The target is a GNAT family N-acetyltransferase from Streptomyces.

Target sequence: MLFDDQGCGIGLKVMRYEFAAARGDAYDDNWLVVRGEVVTPEGRRTFTEPCLLTDEARRLSAWLREAAADGGAPAVLDFIEPTLTFRRVPEGVRVGLAHAGPGLPDAVDVRVGPAGLLRAADAWDAELAPFPAR

Starting minibinder sequence: MDDEYVARLLWKAVRRRAEDEFSPENVEALREFLEERGYDFEEVIDFEGVDESEARRIVRRVIAEYKR

In silico complex, binder last:
Amino acid sequence: MLFDDQGCGIGLKVMRYEFAAARGDAYDDNWLVVRGEVVTPEGRRTFTEPCLLTDEARRLSAWLREAAADGGAPAVLDFIEPTLTFRRVPEGVRVGLAHAGPGLPDAVDVRVGPAGLLRAADAWDAELAPFPAR
Amino acid sequence: MDDEYVARLLWKAVRRRAEDEFSPENVEALREFLEERGYDFEEVIDFEGVDESEARRIVRRVIAEYKR
């Protein structure tokens, strides 16, 4: 969803809830298994981690839209699980991956402007549509 | 010690990463961080053979409350 004009960056997909049946626990019921595809000039790496709550995933959508509005988003967005972080940088976004698993770069810088950020937010919203808070 | 730093150490301990960062001082900081929040260090962190799945569940709650 966050890719520069050379196709480098990161794609995120929501695969499933971590625990299929809701049990009335606000955390256990809402963990999402996220698959990341990281593309750099050196190659392609993936991870799959239960690393975002449903409300955190929606915060990411909001953060991307606020970042597109230039000065609306916090400088850093992080989460309970350390797998992903998002940082505003002058020409786009730095996605932190130091805790996402072996073989991944510590971070990927994605050169992207406001239109690209809004397209990423739209794509992420589409990924989230089947996974409401429960 | 900075609580944010200790929280990151907690995740490293659960994931069995960066063991060279677990000096006696850092282990004590982890213990105090957990115990102040009502968790037993030995039930969450066992460098010898902890069930990572249960430790992860506990740490998620600890960090969620910390970040709130």

All structures and binding outcomes here are computed rather than measured, and may be mistaken.

## Variant 1

R60K/K67I alters helix 4 of the starting design, the initial baseline. Binder R60 forms salt bridges with target E18 and E81, rests against W31, I80 and E81, and hydrogen-bonds to the P50 backbone. Binder K67 pairs with target D78 and lies against F79 and I80.

According to the prediction, this variant binds far worse than the baseline, and no reliable binding mode emerges. Lysine may be unable to reproduce the network around arginine's broad guanidinium group, although K67I could also contribute.

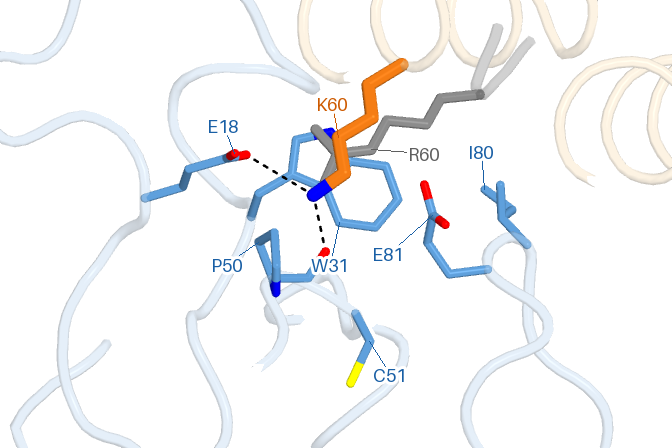
R60K, with the old side chain gray, the new one orange, and target E18, W31, P50, I80 and E81 blue. In every panel, a dashed line is a polar contact in that particular model; only those that persist from model to model count as bonds in the text.

## Variant 2

R56V/R57K/R60K replaces binder R60 along with R56, which pairs with target E49 and E81 and contacts P50, and binder R57, which pairs with target D28.

Following these substitutions, the target is expected to be bound far worse than by the baseline. The binder cannot be placed with confidence, which suggests that lysines do not compensate for the arginines lost from this acidic site.

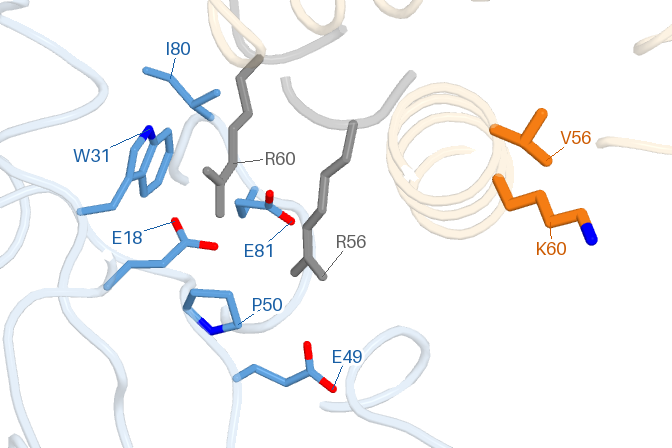
R60K and R56V overlaid on the baseline pose, near target E18, E49, P50 and E81.

## Variant 3

K12T/R57K/R60T/K67L changes the salt-bridging binder residues R57, R60 and K67, plus K12 in helix 1, which grazes target H99.

Once these substitutions are introduced, the predicted interaction weakens sharply, leaving no dependable pose. Removing so much positive charge opposite the target's carboxylates is a plausible cause.

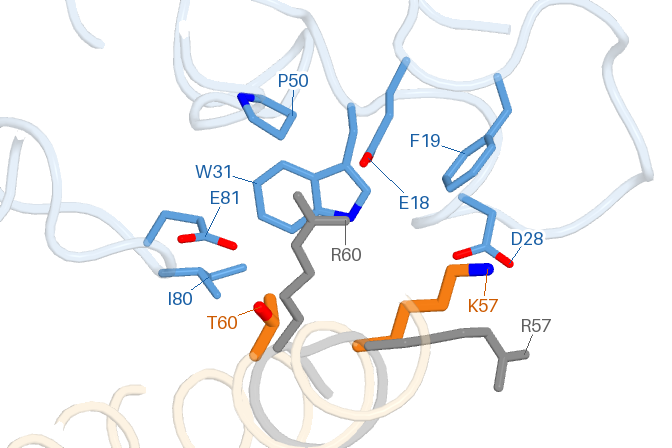
R60T and R57K overlaid on the baseline pose, near target E18, D28, W31 and E81.

## Variant 4

In D2S/R8D/A18S/A64I, binder R8 in helix 1 initially brushes target H99, while binder A64 in helix 4 sits against target Y27 and I80. The binder's loop residues D2 and A18 make no stable target contact.

The prediction has this variant binding better than the baseline, which it replaces. Binder D8 hydrogen-bonds to target H99, I64 retains the contacts of alanine, and binder R57 gains contact with target F19. The binder loses its W11 hydrogen bond to the target I80 backbone, along with the packing of R15 and R60 against target P82 and I80, respectively. The new hydrogen bond or fuller hydrophobic packing by isoleucine may outweigh these losses, but neither is tested alone.

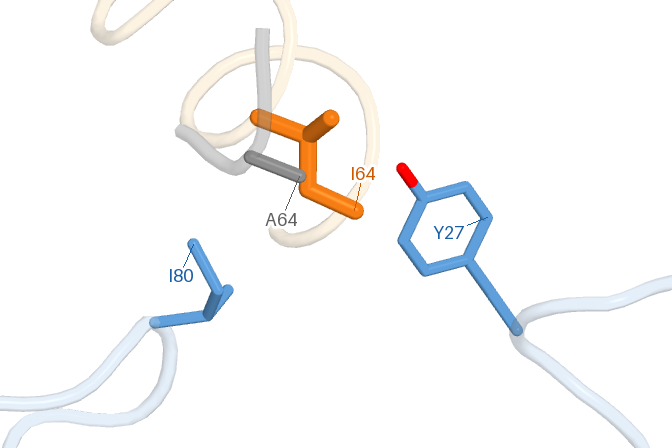
A64I beside target Y27 and I80.

## Variant 5

A7I/L30M/R68Q changes binder residues in helix 1, helix 2 and the C-terminus, none in steady contact with the target.

Following these substitutions, the target is predicted to be bound better than by the baseline, and all are carried forward. Binder Q68 only skims target Y27, while I7 and M30 stay off the interface. Binder R60 gains packing against target E81, and binder R57 is no longer near the like charge of target R23. Any benefit therefore seems indirect.

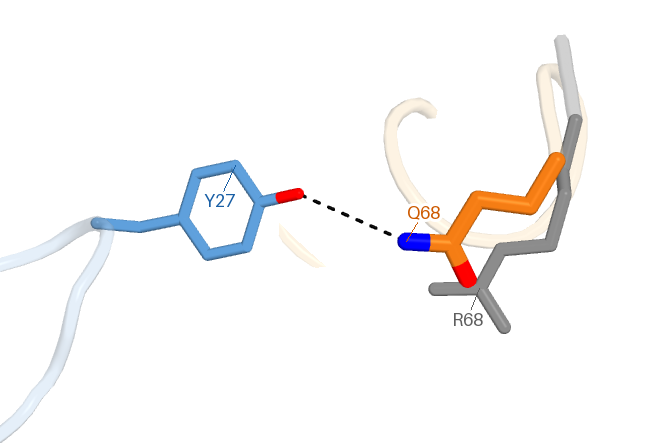
R68Q beside target Y27.

## Variant 6

R15K/I63V shortens binder R15 in helix 1, which hydrogen-bonds to the target H99 backbone, and binder I63 in helix 4, which rests on target I80.

Once the pair is introduced, the modelled interaction strengthens, giving a new baseline. Binder K15 forms a salt bridge with target E49 and binder V63 still meets target I80, although binder R60 loses its packing against target E81. The new charge pair is a likely contributor, but its effect cannot be separated from that of valine.

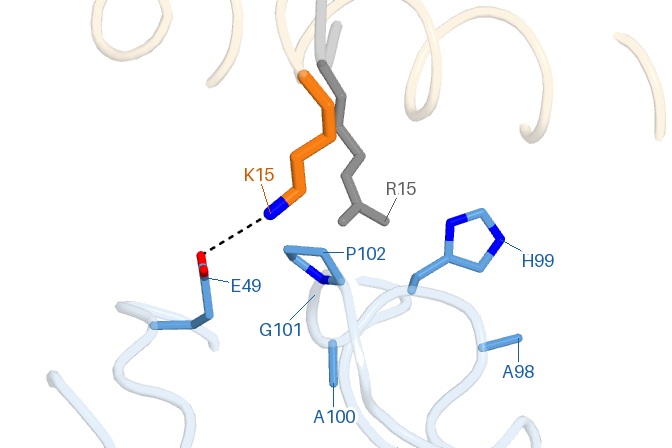
R15K near target E49 and the segment from A98 to P102.

## Variant 7

R56Y/R57K/I64L falls within helix 4. Binder R56 bridges to target E49 and E81, binder R57 leans on target F19, and binder I64 contacts target Y27 and I80.

According to the prediction, the variant binds far worse than the baseline, with no trustworthy pose. Neutral tyrosine cannot form arginine's salt bridges, which may explain the loss, though the accompanying substitutions could share responsibility.

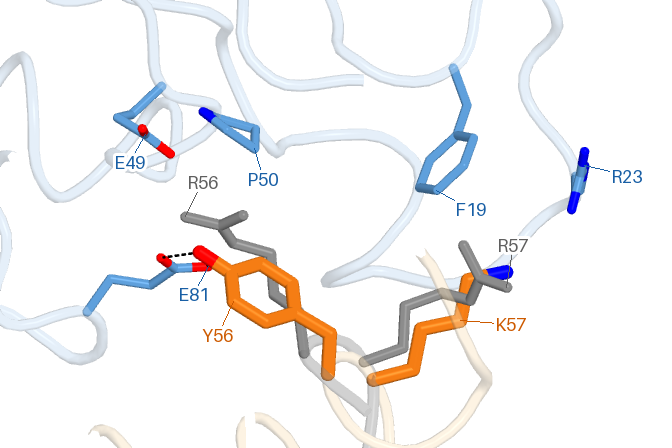
R56Y and R57K near target F19, R23, E49, P50 and E81.

## Variant 8

E19L/D40N removes negative charges from binder loop positions that have no persistent target contact.

Following E19L/D40N, the target is expected to be bound about as well as by the baseline, which is retained. Neither new residue engages the target. Binder K15 gains a hydrogen bond to the target H99 backbone, binder R60 meets target I80, and binder K67 pairs with target D78, yet these additions bring no clear benefit.

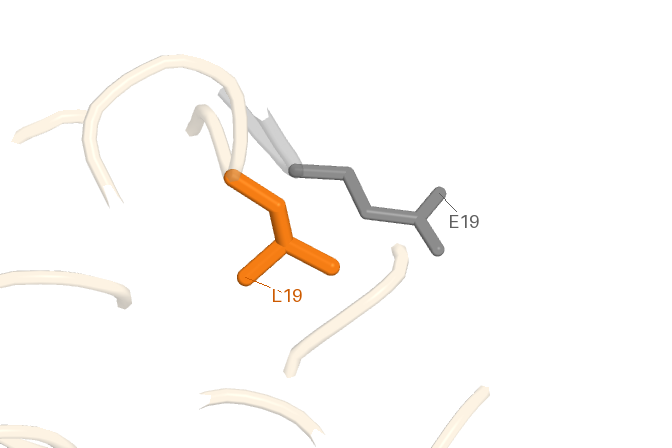
E19L, with no target residue near enough to draw.

## Variant 9

D8R/P24R/K67R replaces binder D8, which hydrogen-bonds to target H99, and binder K67, which now only rests on target I80. Binder P24, in helix 2, lacks stable target contact.

Once these arginines are introduced, the computed interaction weakens, and the baseline stands. Binder R8 merely grazes target H99, and binder K12 loses its packing there. Binder R67 hydrogen-bonds to the target F79 backbone and binder R60 meets target I80, but these gains may not offset the looser hold on H99.

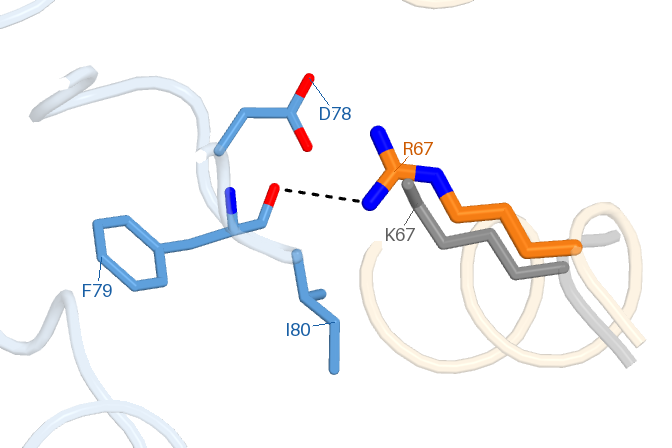
K67R beside target D78, F79 and I80.

## Variant 10

W11I/K15N/R60W/Q68M replaces binder W11, which lies against target E81 and P82, and binder K15, the partner of target E49. It also changes binder R60, still paired with target E18 and E81, and binder Q68, which brushes target Y27.

The prediction places this variant far below the baseline, with no credible binding mode. Lost salt bridges, a bulky tryptophan at position 60 and reduced packing at position 11 could all contribute.

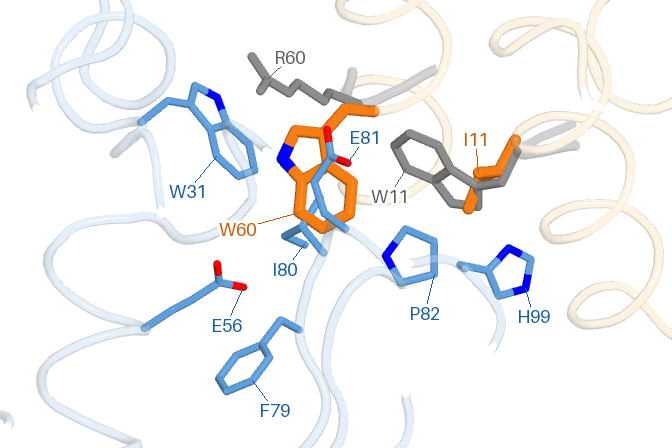
R60W and W11I overlaid on the baseline pose, near target W31, I80, E81 and P82.

## Variant 11

K15Q/I64V/Q68Y involves the binder's K15 salt bridge to target E49, its I64 packing against target Y27 and I80, and its faint Q68 contact with Y27.

Following these substitutions, the target is predicted to be bound worse than by the baseline. Binder Q15 only skims target H99, V64 keeps the same partners, and Y68 finds no steady contact. Binder R60 gains packing against target I80, but binder R57 approaches the like-charged target R23. The missing salt bridge and a smaller hydrophobic side chain at position 64 are plausible causes.

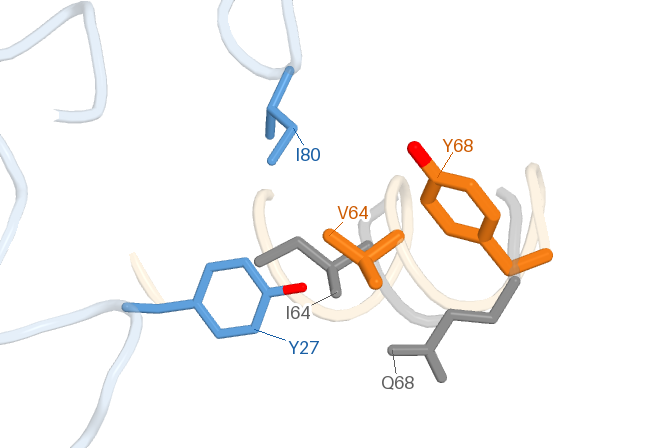
I64V and Q68Y with target Y27 and I80.

## Variant 12

A13L/R16L/D51P changes binder A13 and R16 in helix 1 and D51 in a loop, none of which steadily touches the target.

Once these substitutions are introduced, the predicted interaction strengthens, and the variant becomes the baseline. The new residues also remain off the interface. Binder K15 gains a hydrogen bond to the target H99 backbone, binder R57 settles against target D28, and binder K67 pairs with target D78, while binder R56 loses packing against target E81. The leucines and the rigid proline might stabilize the binder's fold, but the contacts do not establish this.

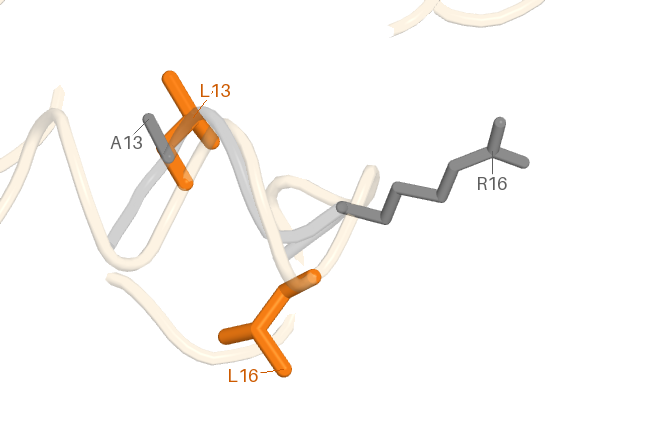
A13L and R16L, with no target residue near enough to draw.

## Variant 13

W11Y/K15L/R56Q/V63M spans helices 1 and 4. Binder W11 covers target E81 and P82, and binder V63 contacts target I80. Binder K15 and R56 both pair with target E49, and R56 also with target E81.

According to the prediction, this variant binds far worse than the baseline, and its placement is uncertain. Removing both positive partners of target E49 is a likely factor, although altered packing may matter too.

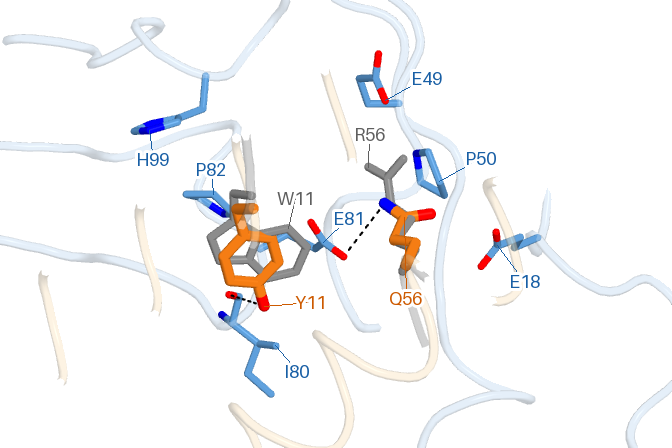
W11Y and R56Q near target E49, P50, E81 and P82.

## Variant 14

R60I/R61T/I64M replaces binder R60, which engages target E18, E81, W31 and P50. Binder R61 lightly touches target D25, and binder I64 rests on target Y27 and I80.

Following these substitutions, the target is expected to be bound far worse than by the baseline. No reliable pose is found, as with every earlier replacement of R60, which points to a need for arginine there without isolating it.

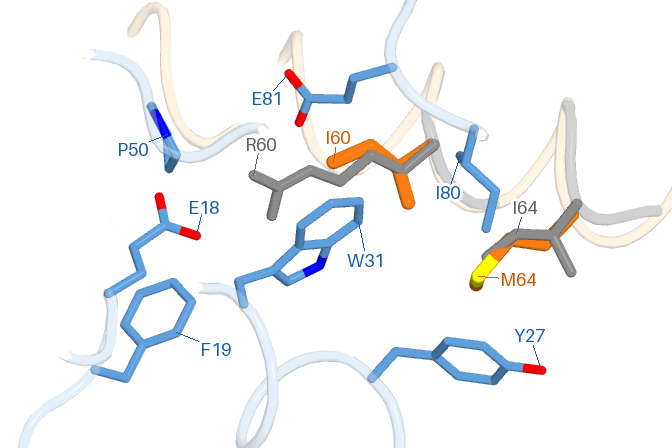
R60I and I64M near target E18, Y27, W31, I80 and E81.

## Variant 15

R56A/R60K/R61F/K67R alters the glutamate-binding R56 and R60 of the binder, its peripheral R61, and its K67, which contacts target D78 and I80.

Once these substitutions are introduced, the modelled interaction weakens greatly relative to the baseline, and the binder has no well-defined position. Alanine cannot pair with the glutamates, and a lysine at position 60 again seems unable to sustain the interface.

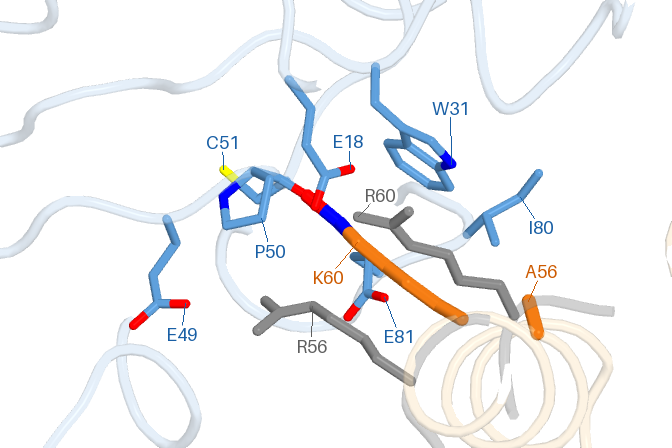
R60K and R56A near target E18, W31, E49, P50 and E81.

## Variant 16

D8K/R56V replaces binder D8, hydrogen-bonded to target H99, and binder R56, which pairs with target E49 and E81 and lies against P50.

The variant is predicted to bind far worse than the baseline. Binder K8 makes no stable contact, and binder V56 scarcely reaches target E81. Binder K12 and R57 also lose their packing against target H99 and D28, respectively. Both substitutions remove polar interactions, so both may contribute.

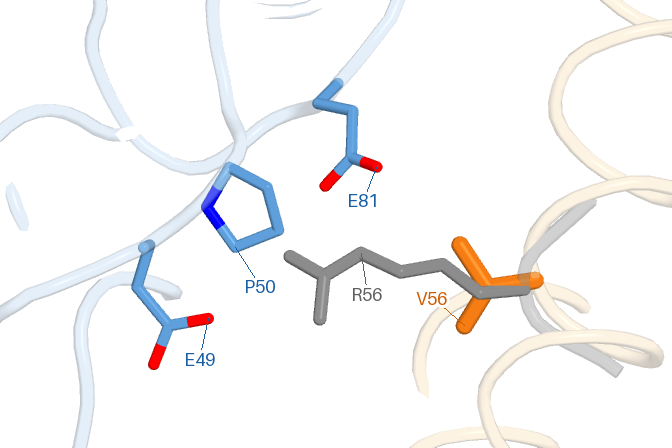
R56V beside target E49, P50 and E81.

## The resulting design

Variant 12 is the best overall and is predicted to bind far better than the starting design. It accumulates the substitutions of variants 4, 5, 6 and 12.

Final sequence: MSDEYVIDLLWKLVKLRSEDEFSPENVEAMREFLEERGYDFEEVIDFEGVPESEARRIVRRVVIEYKQ

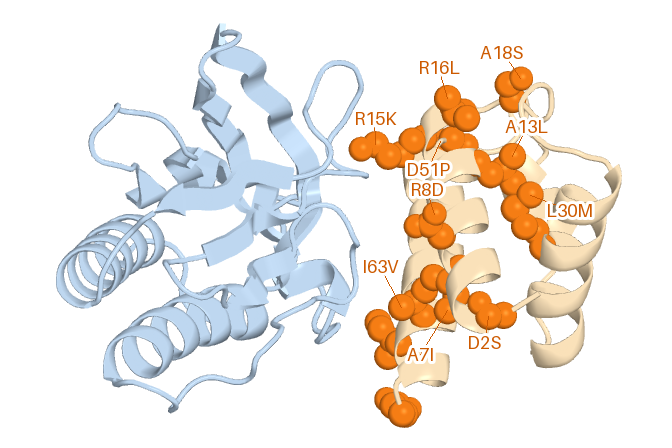
The final complex, with the target pale blue, the binder pale orange, and side chains that differ from the start as orange spheres.

The predictions favor arginines at binder positions 56 and 60, facing target E49, E81 and E18 and supported by contacts with P50 and W31. Every variant replacing either fares far worse, although none changes them alone. Around this core, binder K15, R57 and K67 supply positive partners for target E49, D28 and D78, respectively.

The favored hydrophobic contacts come from binder W11 against target E81 and P82, binder V63 against target I80, and binder I64 against target Y27 and I80. Near target H99, the preferred designs combine packing by binder K12 with a hydrogen-bonding aspartate at position 8. Substitutions outside the interface can also help. The predictions argue against lysine or arginine at position 8, against neutralizing position 15, and most strongly against giving up R56 or R60, even when lysine preserves the charge at position 60.